# Shaping a nanobody against an Agrobacterium DUF3617 protein

The starting design is a nanobody (VHH) that sits against strands and loops of its target, a DUF3617 family protein from Agrobacterium. All structures and outcomes here are computed, with no binding experiments behind them.

Target: MGYLKTTVAVAAFSLVFVGTFASANEDSILGTWRGKYAESCKAVEDVTTEHFIKIGKNKTIGYEGECDVIRQTKKQGVHELQILCEAEGETVRDTLKIKVFSRDQISINGETYDRCK

Starting design: EVQLVESGGGLVEAGGSLRLSCVASGLTLSTYALAWFRQVPGQEREFVSHISSKGGSTYYADSVKGRFTISRDNAKNAMYLQMNELKPDDTAVYYCAAGSSIFTIINPGSPNIFWGQGTQVTVSS

Backbone model:
């Protein structure tokens, strides 16, 4: 008569949802960015200004809509995003050269942007 | 070849009016966001106004709000700036700009902006 041993090894490990938190915390350019002609981050939040951009992992969001991030590179501290936008039935390509000055301040194509929290 | 050509600048007394025009060739303005910028020698280029490609939504810098009016005429492939109640502080070279989006044209360092050559506006006191 065989003796059957069932050992369920429950690997106790800290479940770390790295993917979600990593994407939110690892990229210094992700977030909502207010341009210098926007009155406040309140105006950005309420969409009462056009002078903002929201940078996500795969898209950017501005006043006129969303663009897809189709390429992102980083060279000597400068992020370069290739974005593909749809406007009035046309597909338009643009380049964003982003320098990070601090956690809360970047430049995009030479213009200073402040992070909205 | 794409060209944006400004006209309508000149010398005007304080309190007067001017109308600037920007006419494009080699580019159809109807699908572009358009802007006016101005620059005083030795200073950074200053945003004045923009008008969206769709809907014609307008936006103005606080320094010109209520005095300046941006408009576009897609049939003439042109953009305009009506400048009323001019002040000596409005003295500058005025540039028209065309870009694929509002975001493009509010970032004057963008390589994707078409610029005009500029027209001088001088407001005497």
């Amino acid at each position: 008569m065989g003796y059957l041993k069932t050992t369920v090894a429950v690997a106790a490990f800290s479940l770390v949802f790295v993917g979600t938190f990593a994407s939110a915390n690892e990229d210094s350019i992700l977030g909502t960015w207010r341009g210098k002609y926007a009155e406040s981050c309140k105006a950005v939040e309420d969409v009462t200004t056009e002078h903002f951009i929201k940078i996500g992992k795969n898209k950017t969001i501005g006043y006129e809509g969303e663009c897809d991030v189709i390429r992102q590179t980083k060279k000597q501290g400068v992020h370069e995003l290739q974005i593909l936008c749809e406007a009035e039935g046309e597909t338009v390509r643009d380049t964003l050269k982003i320098k990070v000055f601090s956690r809360d301040q970047i430049s995009i194509n030479g213009e200073t942007y402040d992070r909205c929290k | 070849e794409v060209q944006l050509v400004e006209s309508g600048g000149g010398l005007v007394e304080a309190g007067g009016s001017l109308r600037l025009s920007c006419v494009a060739s080699g580019l159809t303005l109807s699908t572009y966001a358009l802007a006016w910028f101005r620059q005083v020698p030795g200073q950074e280029r200053e945003f004045v106004s923009h008008i969206s490609s769709k809907g014609g939504s307008t936006y103005y810098a606080d320094s010109v709000k209520g005095r300046f009016t941006i408009s576009r005429d897609n049939a003439k492939n042109a953009m305009y700036l009506q400048m009323n109640e001019l002040k000596p502080d409005d003295t500058a070279v005025y540039y028209c700009a065309a870009g694929s989006s509002i975001f493009t044209i509010i970032n004057p360092g963008s390589p994707n902006i078409f610029w005009g050559q500029g027209t001088q506006v001088t407001v005497s006191s």

Numbering runs sequentially along each chain, without an antibody scheme. CDR3 supplies most contacts: binder F103 rests on target I53, L96, I108 and Y113, while binder T104 and N112 hydrogen-bond to target D94. CDR2 reaches target Y37, H51 and E88. Each mutant is compared with its parent, the best design so far.

## 1. S101P and S110Y

What do a proline and a tyrosine do in place of these CDR3 serines?

Result: The modelled interface improves, and both mutations are kept. Binder S101 only grazes target E64, whereas P101 lies against target C85. Binder position 110 trades packing on target N109 for a hydrogen bond to target E111. The nanobody also shifts, bringing CDR1 onto target E90 and A87 while giving up some contacts with target Y37 and H51. Proline may stiffen the loop usefully, but neither mutation can be credited alone.

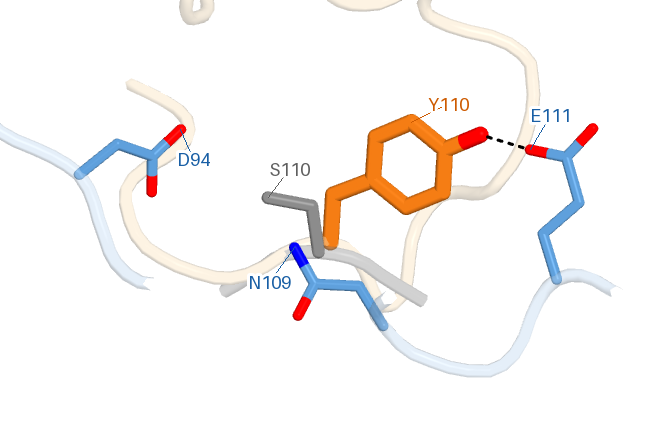
Binder S110Y near target D94, N109 and E111, with the old side chain gray, the new one orange and target residues blue. Only one of the repeated predictions is pictured each time, with dashes for its possible hydrogen bonds; some don't hold up in repeat predictions, and the text doesn't count them.

## 2. S57Y and F103W

How do larger, aromatic side chains fare in CDR2 and CDR3?

Result: The mutant is far inferior by the score. In the parent, binder S57 hydrogen-bonds to target E50 and touches target Y63, while binder F103 nestles against hydrophobic target I53, L96 and I108. The mutant cannot be placed reliably, so crowding at either site is only an inference.

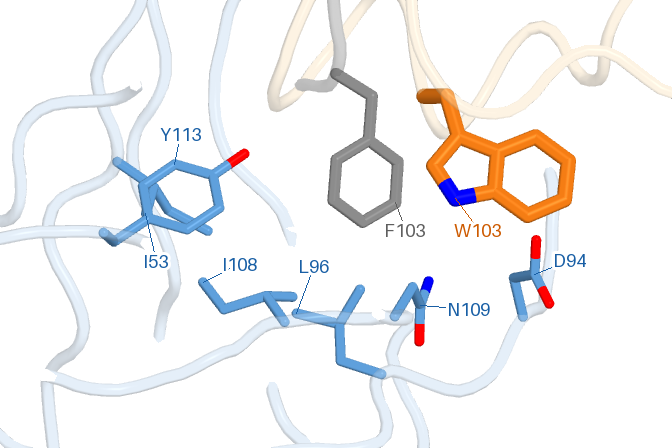
Binder F103W among target I53, L96, I108 and Y113.

## 3. Y110S and P111E

What follows from restoring serine in CDR3 and putting glutamate beside it?

Result: The mutant is predicted to bind more weakly. It replaces binder Y110, which hydrogen-bonds to target E111, and binder P111, which rests on target N109. No dependable pose emerges. Losing the tyrosine's reach, the new glutamate or both may be responsible.

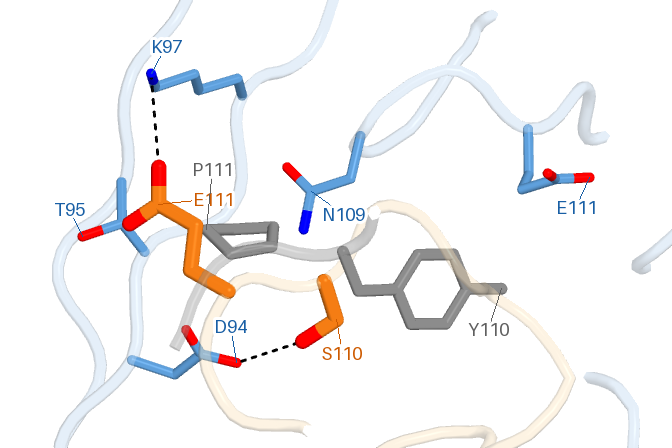
Binder Y110S and P111E near target K97, N109 and E111.

## 4. S57P

How does proline compare with this CDR2 serine?

Result: The modelled interface deteriorates sharply. Binder S57 hydrogen-bonds to target E50, but proline has neither a hydroxyl nor a backbone NH to donate, and it restricts the loop. Either effect could explain why the mutant's placement is uncertain.

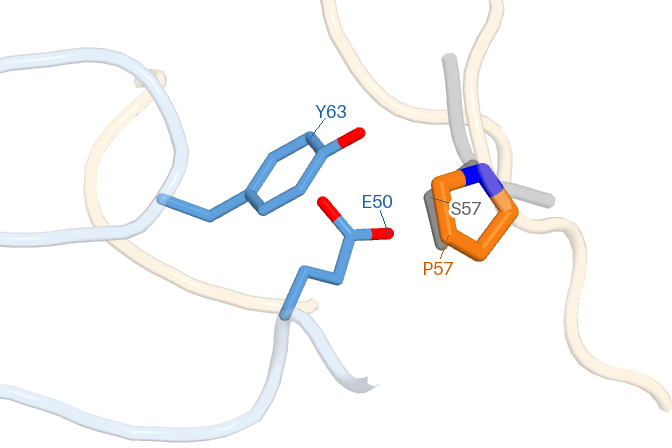
Binder S57P beside target E50 and Y63.

## 5. G55P and F103W

What happens when a CDR2 proline accompanies tryptophan in CDR3?

Result: Predicted binding is much weaker. The parent's G55 brushes target E64 and its F103 occupies the hydrophobic patch, but the mutant has no trustworthy pose. Proline may distort a turn that glycine allows, or tryptophan may be too large.

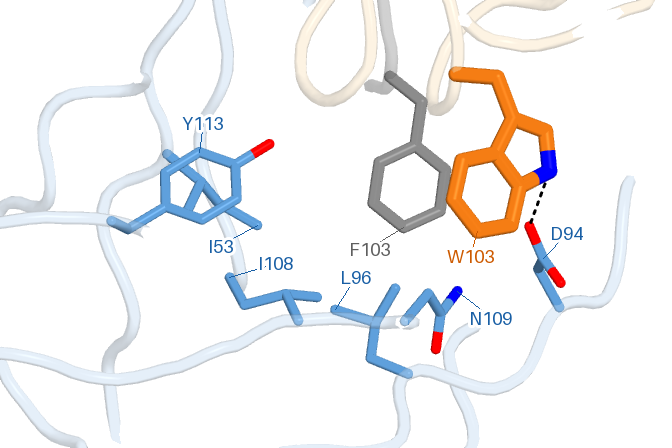
Binder F103W with target I53, L96, I108 and Y113.

## 6. G55Q and F103V

What if those positions take glutamine and valine?

Result: By the score, this mutant is far inferior, and its contacts cannot be assigned with confidence. Valine may be too short to span target I53, L96 and I108 as phenylalanine does, and glutamine may disturb the turn near target E64. Their effects cannot be separated.

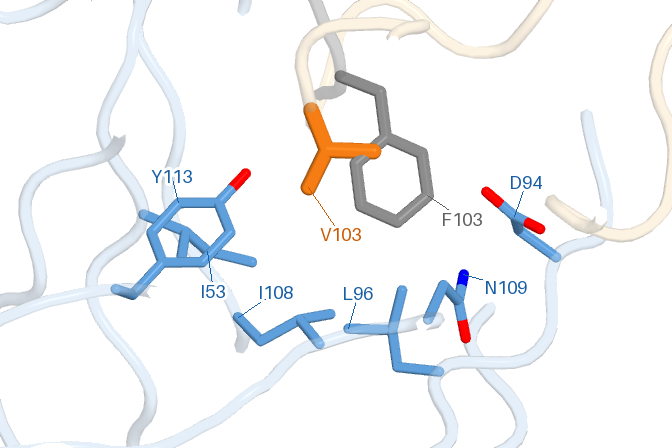
Binder F103V facing target I53, L96 and I108.

## 7. S53T

Does an extra methyl group in CDR2 matter?

Result: The mutant is predicted to bind more tightly and becomes the parent. Binder T53 retains the serine's backbone hydrogen bond to target E64. The gains lie elsewhere: binder S52 now meets target Y63, and binder I102 meets target E66. The branched threonine may steady the loop and its neighbors.

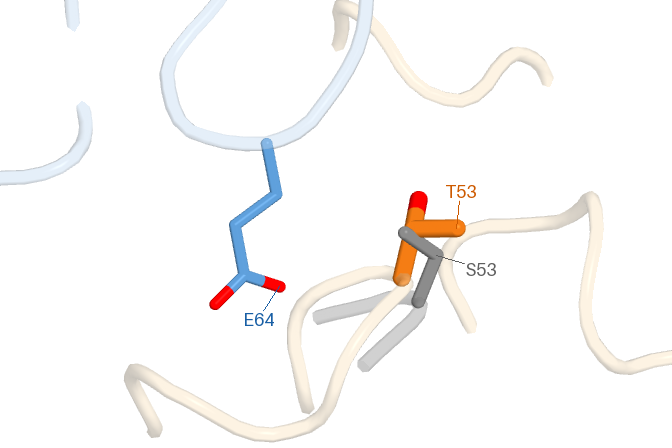
Binder S53T next to target E64.

## 8. T53S and P111D

What comes of returning to serine in CDR2 while adding aspartate to CDR3?

Result: The modelled interface deteriorates greatly. Binder S53 keeps the backbone bond to target E64 and adds another hydrogen bond to it. Binder D111 forms a salt bridge with target K97 in place of proline's contact with target N109. Binder S52 loses its packing against target Y63, but the contacts hardly explain so large a drop.

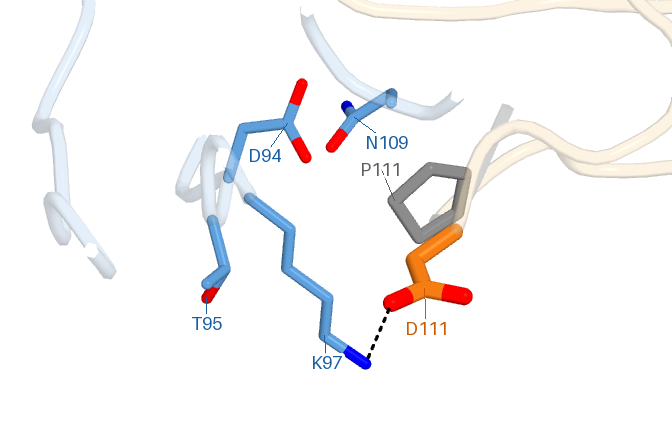
Binder P111D near target K97 and N109.

## 9. N107T and G109E

How do mutations at the edge of CDR3's contact area fare?

Result: The mutant is predicted to bind far more weakly. In the parent, binder N107 only skims target N109 and G110, and binder G109 has no lasting contact, yet the mutant finds no convincing pose. An altered loop shape or repulsion from this acidic surface could be the cause.

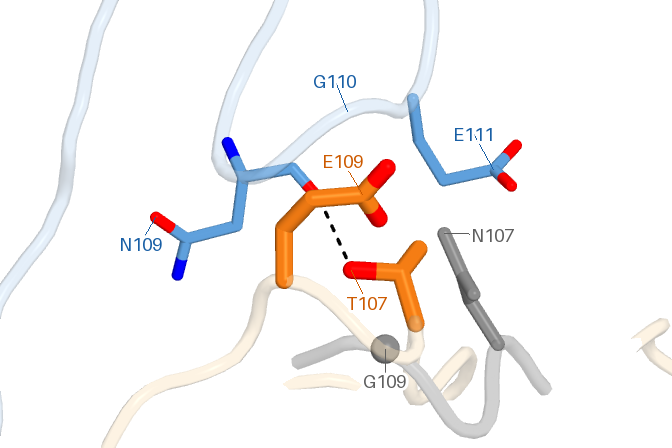
Binder N107T and G109E near target N109, G110 and E111.

## 10. S100N

What does an amide do in place of this CDR3 hydroxyl?

Result: Predicted binding is essentially unchanged, so the parent stays. Both serine and asparagine hydrogen-bond to target D94, though the serine also packs against it. Binder I102 exchanges target I83 for target G65, and binder T28 gains a backbone hydrogen bond to target E90. These changes appear to balance.

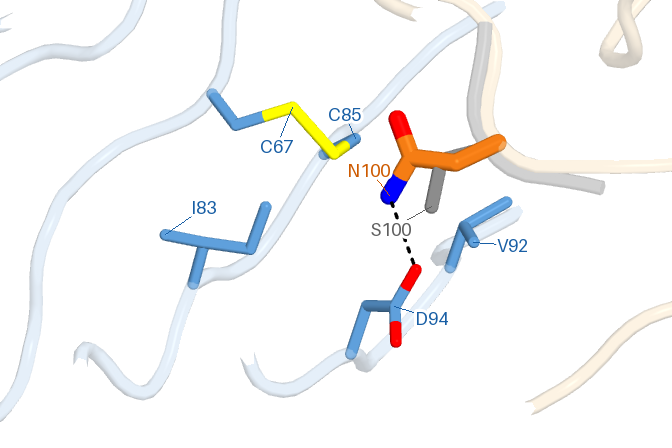
Binder S100N with target I83, V92 and D94.

## 11. S57R and I102F

How does the target receive arginine in CDR2 and phenylalanine in CDR3?

Result: The mutant is markedly inferior by the score, with no reliable placement. The parent's I102 fits against target T60, G62, E66, C67, I83 and L96, where a ring may lack room. Arginine could in principle pair with target E50, but may be too long for the space binder S57 occupies.

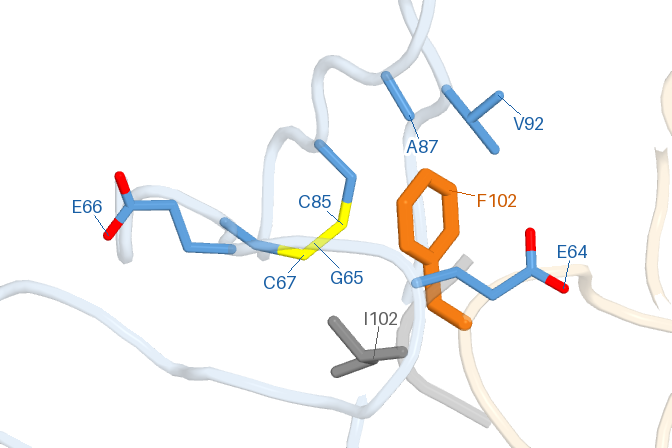
Binder I102F near target G65, E66, C67 and C85.

## 12. K54R and T104A

What is the effect of swapping basic residues in CDR2 and trimming a CDR3 threonine?

Result: The modelled interface deteriorates severely. Binder R54 keeps lysine's contacts with target E64 and adds a salt bridge. Binder A104 still touches target H51 but loses threonine's hydrogen bond and packing with target E50. Binder H50, S52 and I102 also lose packing on target E50, Y63 and E66, respectively. These losses plausibly outweigh the bridge.

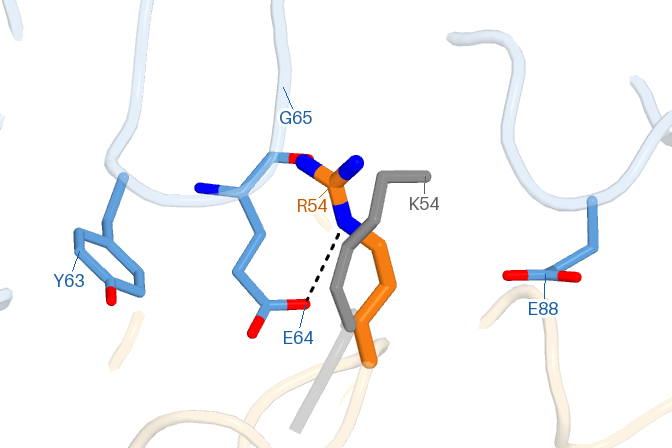
Binder K54R beside target Y63, E64 and E88.

## 13. Y32E and Y59M

What happens when tyrosines in CDR1 and CDR2 become glutamate and methionine?

Result: Much weaker binding is predicted, and the pose is uncertain. In the parent, binder Y32 covers target V92, a nonpolar partner unlikely to suit glutamate. Binder Y59 lies against target Y37, E50 and H51 and hydrogen-bonds to target T49 and the E50 backbone. Methionine lacks both its ring and its hydroxyl, so either mutation could be costly.

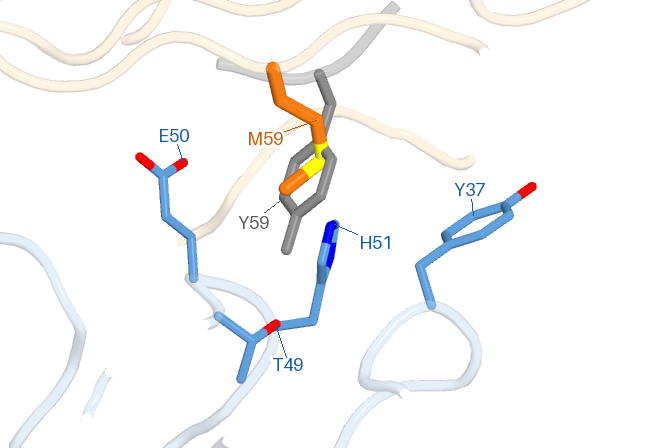
Binder Y59M among target Y37, T49, E50 and H51.

## 14. S100N and P111D

How do these previously tried CDR3 mutations behave together?

Result: The mutant is superior by the score, and both are kept. Binder N100 preserves the hydrogen bond to target D94, and binder I102 again moves from target I83 to G65. Binder D111 gives up proline's contact with target N109 and finds no steady partner. Since S100N alone is neutral, P111D seems to help in this setting, though the contacts do not show how. Mutant 8's decline therefore cannot simply be blamed on aspartate.

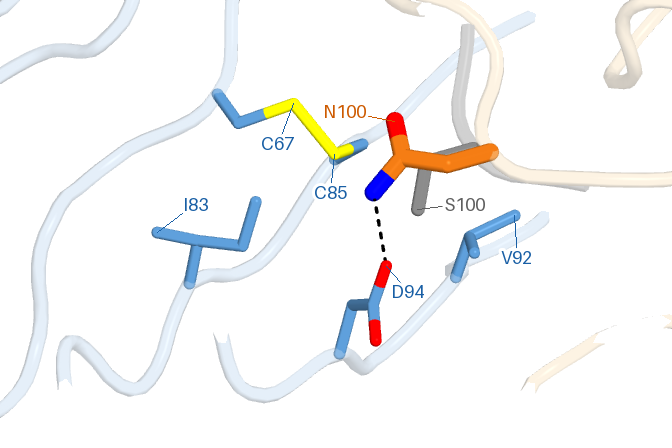
Binder S100N near target C85, V92 and D94.

## 15. T53G and N107T

What do glycine in CDR2 and threonine in CDR3 bring?

Result: The modelled interface deteriorates steeply, leaving no credible pose. The parent's T53 makes a backbone hydrogen bond to target E64, and its N107 lightly touches target N109 and E111. Glycine may loosen CDR2, but N107T, shared with mutant 9, is also suspect.

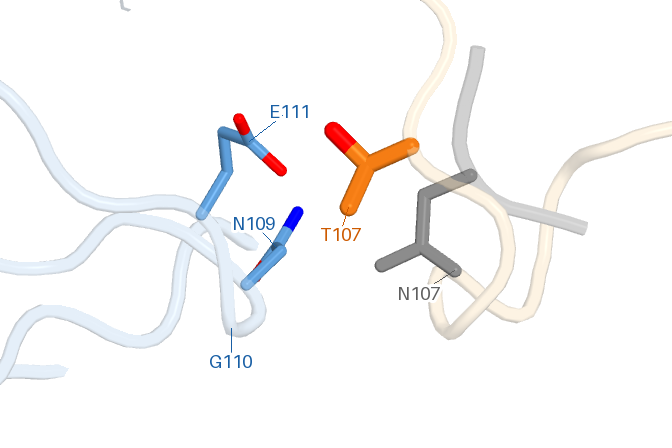
Binder N107T near target N109, G110 and E111.

## What does this target want from a binder?

The best design is mutant 14, carrying S53T, S100N, S101P, S110Y and P111D. It is far superior to the start by the score, although its interface is predicted with only moderate confidence.

Final design: EVQLVESGGGLVEAGGSLRLSCVASGLTLSTYALAWFRQVPGQEREFVSHISTKGGSTYYADSVKGRFTISRDNAKNAMYLQMNELKPDDTAVYYCAAGNPIFTIINPGYDNIFWGQGTQVTVSS

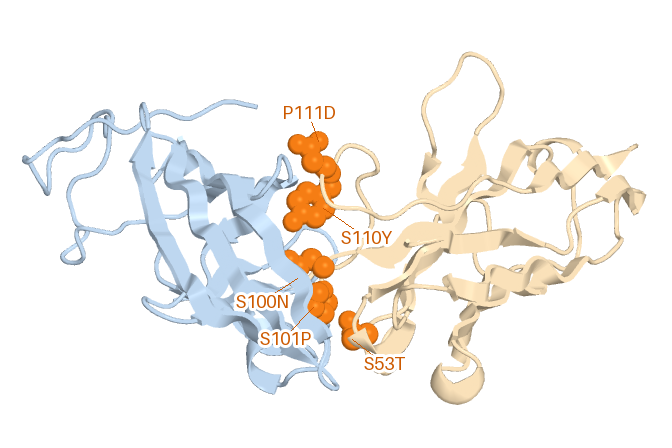
The final complex, with the target pale blue, the binder pale orange and side chains that differ from the start as orange spheres.

The predictions favor a hydrophobic CDR3 center on the target's strands: binder P101 on target C85 and V92, binder I102 around target G62 and C67, and binder F103 on target I53, L96 and I108.

Around it, they favor hydrogen-bond donors facing the target's acids. Binder N100, Y110 and N112 engage target D94, binder H50, S57 and T104 engage target E50, and the CDR2 backbone meets target E64, with threonine preferred at binder position 53. CDR1 hydroxyls reach target E88 and E90, while binder Y32 and Y59 supply aromatic packing.

The predictions disfavor proline at binder position 57. Paired mutations also argue, less directly, against bulky residues there and against replacing binder Y32, G55, Y59, I102, F103, T104, N107 or G109. A new salt bridge does not ensure tighter predicted binding when existing packing is lost.